The target is VSAL_I1728, a nucleotide-binding protein from Aliivibrio salmonicida. The site spans two helical stretches, a neighbouring strand and the C-terminal tail, and it mixes hydrophobic side chains with charged ones.

Target sequence: MPAFDIVSEVDNVELKNAVDNATRELATRFDFRGVDASFELKGENIKIKAEDDFQLTQLVDILRGNLAKRGVDARSMDVKDAVHSGKNFYQDIDFKQGIDPLISKKLVKEIKASKVKVQAAIQGEQLRITGKNRDDLQAAMAIVREGDFGQPFQFTNFRD

The starting design is a 63-residue minibinder: PSRRERLERLLKYYRRKLVMAGDDKRARAIAEYMIWLIYDLLLEEARREKEEEERRERGEPPQ

A model of the two together, with the target as the first chain:
């Protein structure tokens, strides 16, 4: 029976490459000379450090540019509130790996409401879409592509 | 690499192009067109793989 999966995956190799490039760009920035600023990647979290809030926004901008160059969709970023500690300001940036459970429920609801002839099943951090034929699956993909759910999605594991 | 694997590599390539395009309307349109075409080809390839599996189960030679 024709099927595919909906996933929201972050490529950790490309994420690391983007962070390395962001760090190199930061090192060339004249306005950051003598500033205690950095990107620190641990898994799918980036902790950024600077000396004020404005500098943190500049680091996020540098990171966004480098993520785009590596093909990492910035909509996967969850930028947390800044924390002032000592001389420095810190900010955690989490990357959304897998589909958020609430967004999964929203996806199922939207697909069901669309009346497209598919079955949508939540499978951990992804969804499986099953349908009778190719046209029904493509209709489901269009619903997902055209919606605004707050995470980027990819379609994979195409089966019959 | 199999046809499916080649299509999946192309899909990754155009997904990256879509993200890199940002607000460039032309680059986005090209990348989206290619991605949609590759989805259609992957569905077709999945059908071909299923038909080949069914032929093998009946003892028929591959096409």
């Amino acid at each position: 029976m024709p099927a595919f999966d909906i996933v929201s995956e972050v490529d950790n190799v490309e994420l690391k490459n983007a962070v390395d490039n962001a760090t190199r760009e930061l090192a060339t920035r004249f306005d950051f000379r003598g500033v205690d600023a950095s990107f620190e990647l641990k898994g799918e979290n980036i902790k950024i450090k600077a000396e004020d809030d404005f500098q943190l926004t500049q680091l996020v901008d540098i990171l966004r540019g480098n993520l785009a160059k590596r093909g990492v969709d910035a909509r996967s970023m969850d930028v947390k509130d800044a924390v002032h500690s000592g001389k420095n300001f810190y900010q955690d940036i989490d990357f959304k790996q897998g589909i958020d459970p609430l967004i999964s429920k929203k996806l199922v609801k939207e697909i069901k409401a669309s009346k497209v002839k598919v079955q949508a099943a939540i499978q951990g951090e992804q969804l499986r879409i099953t349908g009778k034929n190719r046209d029904d699956l493509q209709a489901a993909m269009a619903i997902v592509r055209e919606g605004d759910f707050g995470q980027p999605f990819q379609f994979t594991n195409f089966r019959d | 690499p199999s046809r499916r694997e080649r299509l999946e590599r192309l899909l990754k390539y155009y997904r990256r192009k879509l993200v890199m395009a940002g607000d460039d309307k032309r680059a986005r349109a090209i990348a989206e067109y290619m991605i949609w075409l590759i989805y259609d080809l992957l569905l077709e390839e999945a059908r071909r793989e299923k038909e080949e599996e069914e032929r093998r189960e009946r003892g028929e030679p591959p096409q």

The binder's first helix lies against target residues Ala68 to Asp73 and reaches the strand at Gln154 and Phe155. Its second helix follows the target helix from Arg134 to Arg145 and meets the tail at Phe158 to Asp160. All structures and binding effects here are computed, not measured, and may be mistaken. Each step mutates the template, meaning the best binder so far, and is judged against it.

The first step is L43F, in the second helix, where Leu43 rests against target Arg134, Gln138 and Phe158. The mutation is a slight gain for predicted binding. Phe43 keeps Arg134 and Phe158 and trades Gln138 for the target's Leu137 and Met141, so the ring probably reaches more of the hydrophobic surface between helix and tail. L43F enters the template.

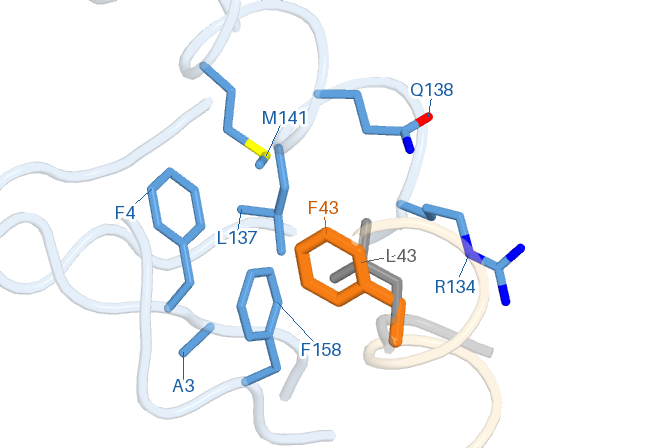
L43F, with the old side chain in gray, the new one in orange and target residues, including Arg134, Leu137, Met141 and Phe158, in blue. Each close-up shows one of several predicted models, with close polar atoms joined by dashes; some don't hold up in repeat predictions, and the text doesn't count them.

F43K puts lysine in place of the ring that touches target Arg134, Leu137, Met141 and Phe158. The computed verdict is a large loss. The binder can no longer be placed reliably, plausibly because a positive charge is costly among hydrophobic residues and beside an arginine.

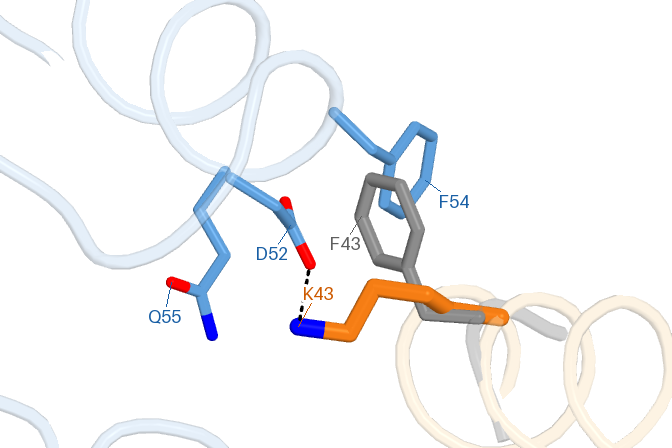
F43K with target Asp52, Phe54 and Gln55, the old binder superimposed on the new pose.

The next step pairs R15Q with Y39A. Arg15, in the first helix, touches target Gln154, while Tyr39, in the second, covers target Met141, Phe155 and Phe158. With the template as the baseline, the pair sharply lowers predicted affinity. The binder adopts another pose, with Gln15 grazing target Glu25, Asp61 and Ile62 and Ala39 against target Arg64. Changing both helices may leave too little to hold the original pose, but neither mutation can be blamed alone.

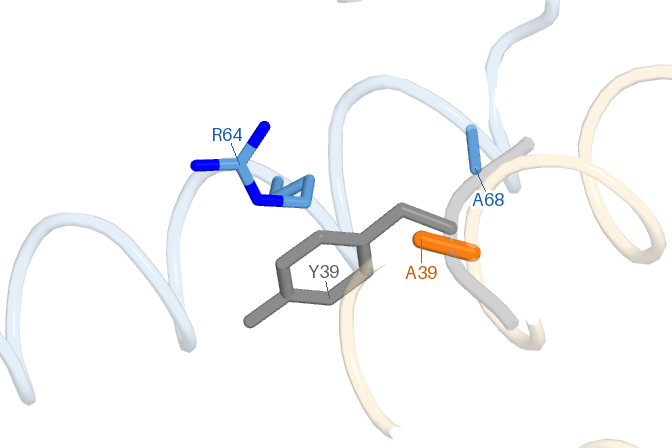
Y39A with target Arg64 and Ala68, the old binder superimposed on the new pose.

W36F shrinks a second-helix ring that lies across target Met141, Ala142 and Arg145. It would seem to leave modelled affinity lower. Phe36 touches only target Gln138, and binder Asp40 loses its hydrogen bond to that residue. In this template the smaller ring apparently falls short of the surface that tryptophan covers.

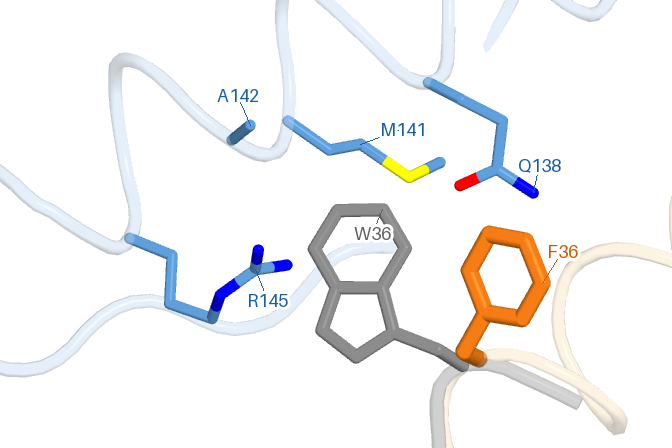
W36F with target Gln138, Met141, Ala142 and Arg145.

V19Y and A46D come together. Val19, in the first helix, sits on the target loop at Gly71 and Asp73, and Ala46, in the second, touches target Arg159. Given both, the binder is expected to bind far worse. No dependable pose emerges. Tyrosine may be too bulky for the loop, or aspartate may sit badly near the acidic end of the tail; the step cannot separate these possibilities.

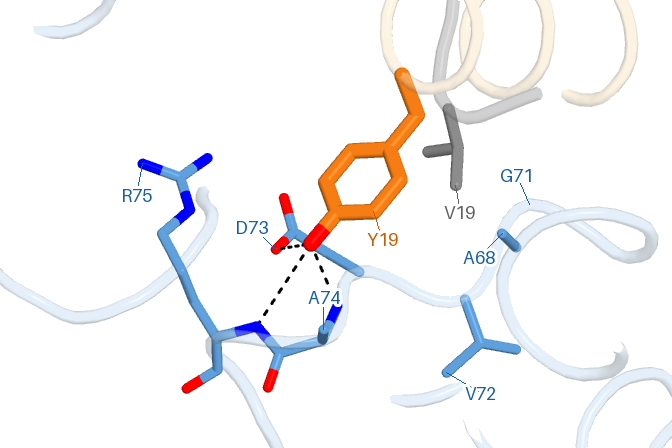
V19Y with target Ala68 and Gly71 through Arg75.

M20E changes a first-helix methionine that leans on target Lys69. For this variant, predicted affinity falls. Glu20 only brushes target Ala68 and Lys69 and forms no salt bridge, although one appears between binder Arg47 and target Asp160. Methionine probably uses the lysine's hydrocarbon stem, a contact that an opposite charge does not automatically replace.

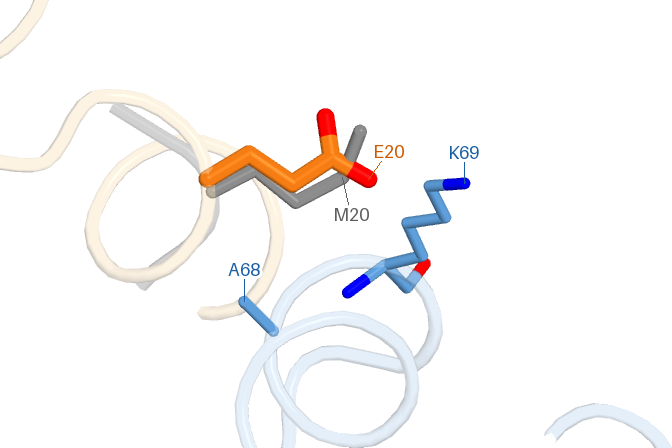
M20E with target Ala68 and Lys69.

W36F returns alongside F43L, which restores the starting leucine. Trp36 covers target Met141, Ala142 and Arg145, and Phe43 touches target Arg134, Leu137, Met141 and Phe158. The pair is roughly binding-neutral in the prediction, and the template stays. Phe36 again meets only target Gln138, while Leu43 keeps the ring's partners except Met141. Each residue alone fares less well than the one it replaces, so the effects do not simply add, and the contacts do not explain why.

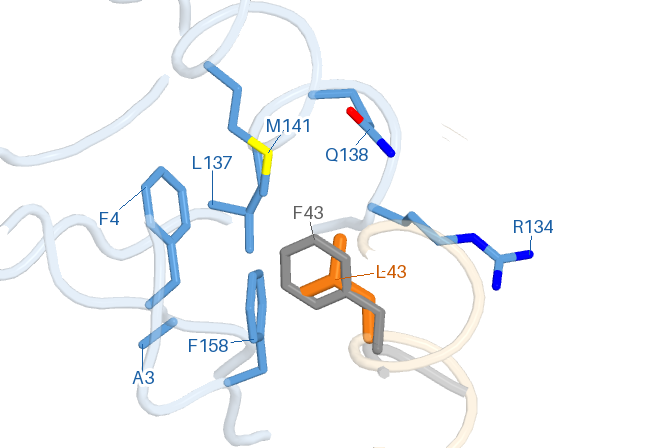
F43L with target residues including Arg134, Leu137, Met141 and Phe158.

F43W enlarges the ring lodged among target Arg134, Leu137, Met141 and Phe158. The predicted verdict is a loss. Trp43 extends to target Pro2, Ala3, Phe4 and Arg159 and makes a backbone hydrogen bond to Arg134, but leaves Met141. Touching more residues need not mean fitting better, and the indole may be too large to seat well.

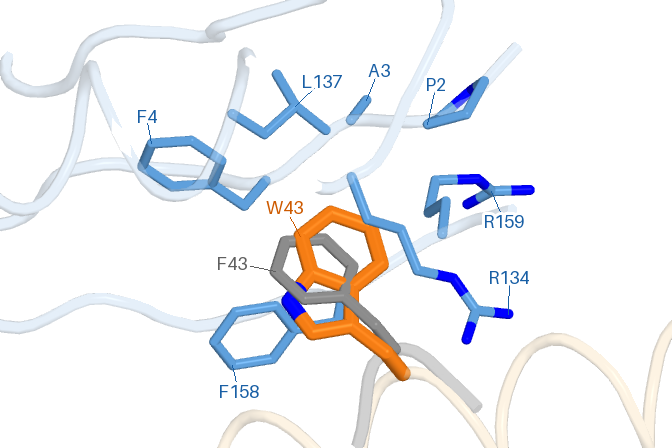
F43W with target residues including Phe4, Arg134, Leu137 and Phe158.

P1M is combined with Y39A. Pro1, at the binder's N-terminus, has no lasting target contact, and Tyr39 lies on target Met141, Phe155 and Phe158. Relative to the template, the pair raises predicted affinity, and both mutations are carried forward. Ala39 retains Met141 and Phe158, and binder Leu11 now reaches Phe158 too. Binder Trp36 and Asp40 gain backbone hydrogen bonds to target Gln138 and Arg134 respectively, although Trp36 comes off target Met141, Ala142 and Arg145.

A small residue at position 39 may let the binder settle closer. Since the binder's Met1 makes no steady contact either, Y39A is the likelier cause, though it is not isolated. This also casts suspicion on R15Q in the earlier pairing.

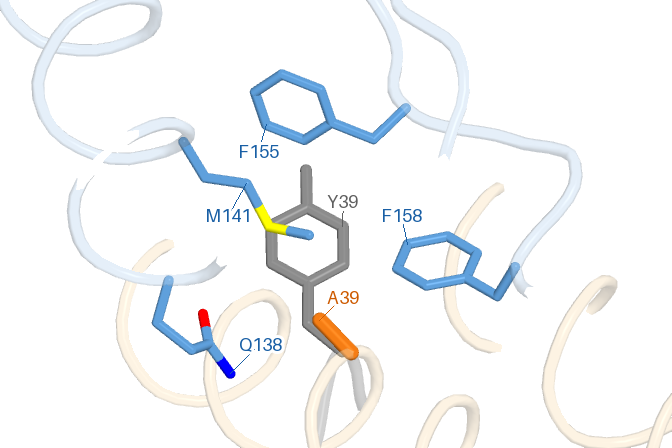
Y39A with target Gln138, Met141, Phe155 and Phe158.

W36F is now made in the new template, where Trp36 contacts only target Gln138. It appears to leave computed affinity higher, and it is kept. Phe36 preserves the backbone hydrogen bond to Gln138 and recovers target Met141, Ala142 and Arg145. The mutation that hurt beside Tyr39 thus helps beside Ala39, one helical turn away, probably because the reseated helix suits a smaller ring.

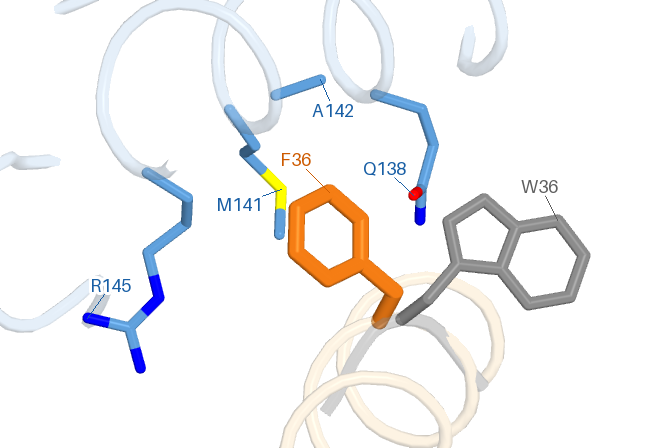
W36F with target Gln138, Met141, Ala142 and Arg145.

A39Y and F43W enlarge neighbours on the same helix face. Ala39 touches target Met141 and Phe158, and Phe43 now touches target Phe4, Arg134, Leu137 and Phe158. If given both, the binder is predicted to bind far worse. Tyr39 regains target Phe155, and Trp43 adds target Gln138 and Met141 and hydrogen bonds to the backbone of Ala3 and Arg159. However, binder Leu11 leaves target Phe158, binder Arg16 loses a salt bridge to target Glu14, and binder Phe36 loses its backbone hydrogen bond. The combined bulk seems to undo the closer fit.

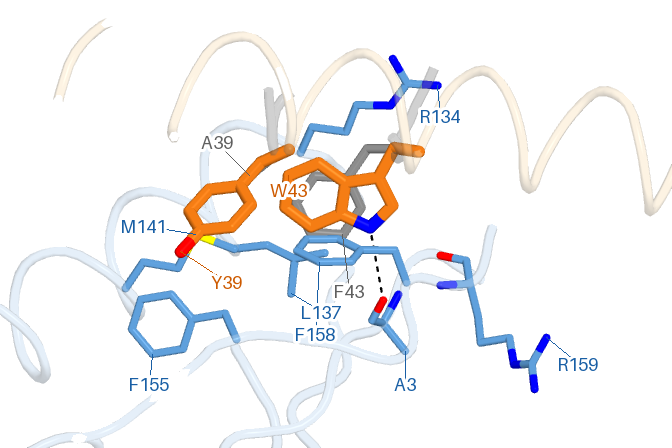
F43W and A39Y with target residues including Arg134, Met141, Phe155 and Phe158.

The following step joins R15M and A39E. Arg15 lies against target Gln154 and hydrogen bonds to the backbone of Phe155, while Ala39 faces target Met141 and Phe158. For this variant, modelled affinity falls. Met15 scarcely reaches target Phe153 and Gln154. Glu39 keeps alanine's partners and adds a salt bridge to target Arg145, but the backbone hydrogen bonds of binder Phe36 and Asp40 disappear. The new ion pair apparently cannot repay these losses, and either mutation could be responsible.

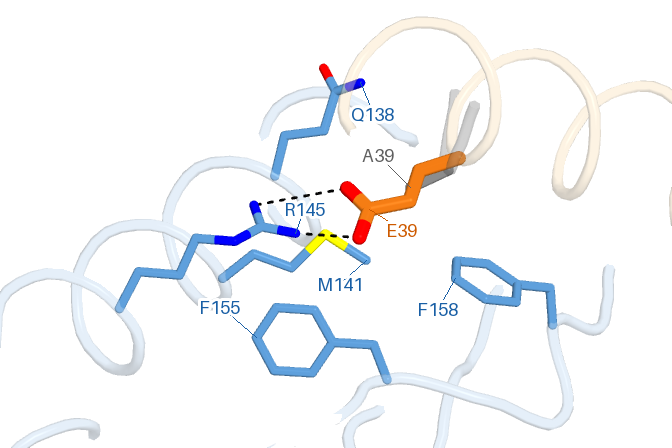
A39E with target residues including Met141, Arg145 and Phe158.

E44Q removes the charge from a second-helix glutamate that just skims target Arg134. It is predicted to be about neutral for binding and is not adopted. Gln44 rests more fully on Arg134, while binder Asp40 loses its backbone hydrogen bond there. The charge at position 44 seems to matter little.

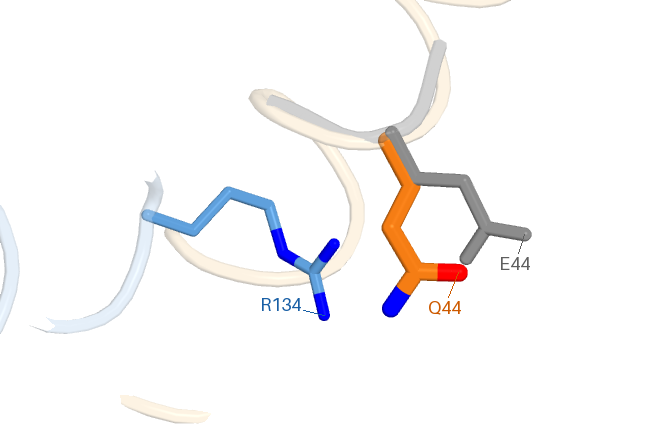
E44Q with target Arg134.

F43N places a small amide where the ring meets target Phe4, Arg134, Leu137 and Phe158. The modelled verdict is a heavy loss. As with lysine, no reliable pose is found. Because asparagine is uncharged, losing the hydrophobic side chain looks sufficient to unsettle the interface.

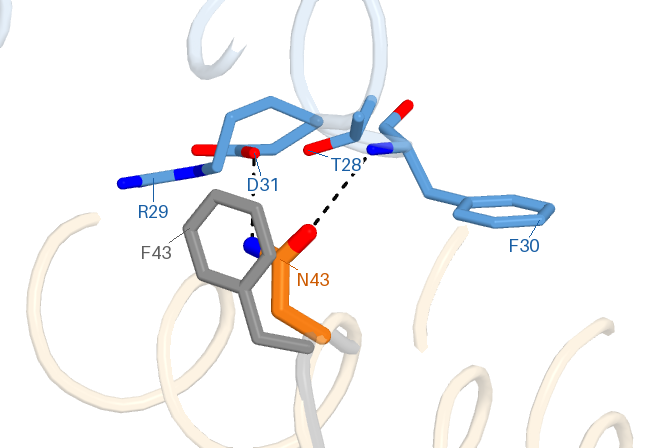
F43N with target Thr28, Arg29, Phe30 and Asp31, the old binder superimposed on the new pose.

R47Y replaces a second-helix arginine in glancing contact with target Asp160. It keeps predicted affinity near baseline, so the template is unchanged. Tyr47 touches Asp160 just as lightly, which suggests a peripheral position.

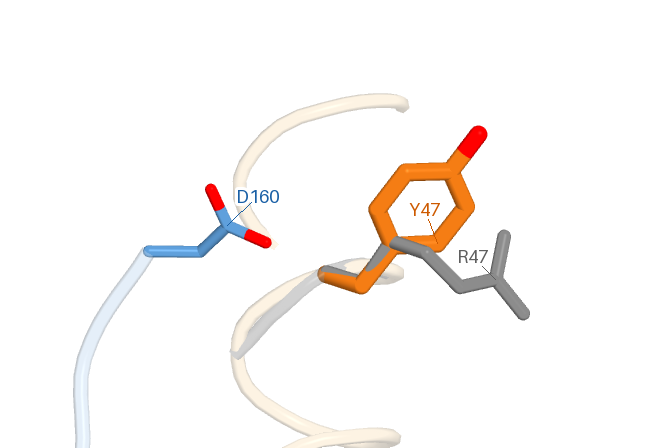
R47Y with target Asp160.

V19G accompanies A39E. Val19 nestles against target Gly71, Val72 and Asp73, and Ala39 against target Met141 and Phe158. The pair would seem to leave predicted affinity far lower. Gly19 only grazes target Ala68 and Gly71. Glu39 again pairs with target Arg145 but loses Met141, and binder Leu11 and Arg16 let go of target Phe158 and Glu14. The drop exceeds that of the other A39E variant, hinting that glycine costs both loop packing and helix stability, though V19G is not tested alone.

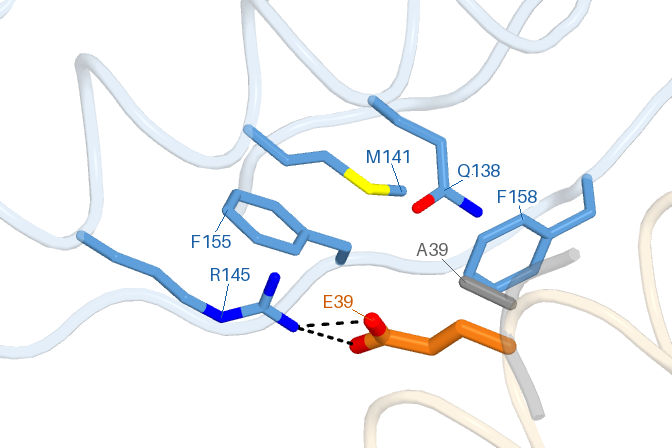
A39E with target Gln138, Met141, Arg145, Phe155 and Phe158.

F36M substitutes a flexible chain for the ring on target Met141, Ala142 and Arg145. With it, the binder is expected to bind worse, though this result is only probable. Met36 keeps the backbone hydrogen bond and touches target Gln138, Met141 and Arg145, but not Ala142. The salt bridges of binder Arg16 and Lys50 are also lost. A rigid ring may cover this surface better, and Phe36 stays.

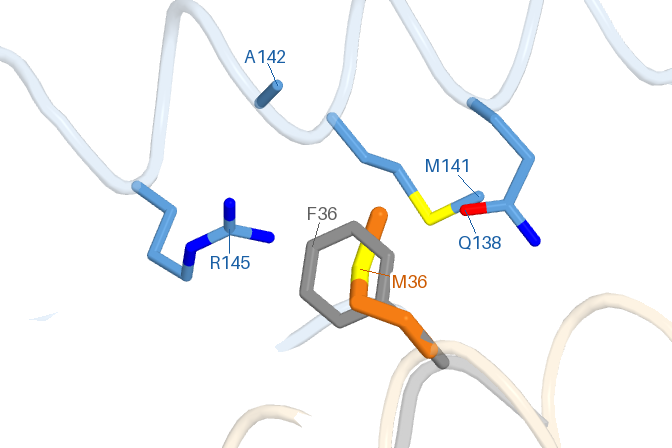
F36M with target Gln138, Met141, Ala142 and Arg145.

The best design carries P1M, W36F, Y39A and L43F. It is predicted to bind far better than the start, and its interface is modelled with confidence.

Final sequence: MSRRERLERLLKYYRRKLVMAGDDKRARAIAEYMIFLIADLLFEEARREKEEEERRERGEPPQ

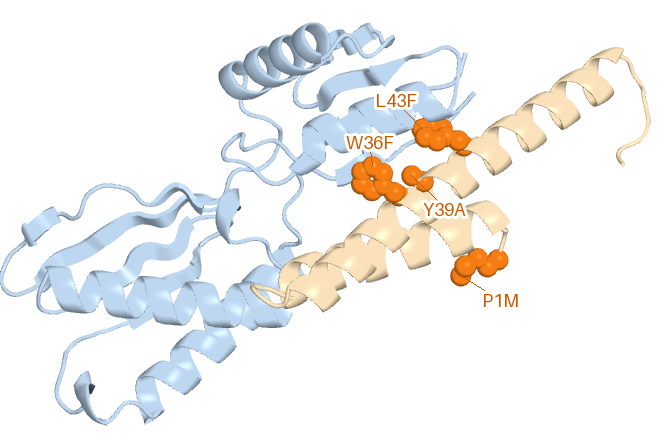
The final complex, with the target in pale blue, the binder in pale orange and the side chains that differ from the start as orange spheres.

The predictions favor a binder whose second helix presents a hydrophobic face of moderate bulk. Position 43 anchors it among target Phe4, Arg134, Leu137 and Phe158: phenylalanine does best, leucine is close, tryptophan is worse, and lysine and asparagine are far worse. Alanine at 39 with phenylalanine at 36 is the preferred combination over target Met141, and these positions are best chosen together. Target Phe158 is a hub, touched by binder Leu11, Ala39, Leu42 and Phe43.

Around that core, the favored design keeps Arg15 on the target strand and Val19 on the target loop, although the evidence for both comes from paired mutations, and methionine fares better than glutamate at 20. Binder Arg16, Asp40 and Lys50 form modelled salt bridges with target Glu14, Arg134 and Asp160 respectively, while positions 44 and 47 tolerate the changes tried. The predictions argue against polar residues at 43, added bulk at 39 and 43 together, and the combinations that put glutamate at 39 or glycine or tyrosine at 19.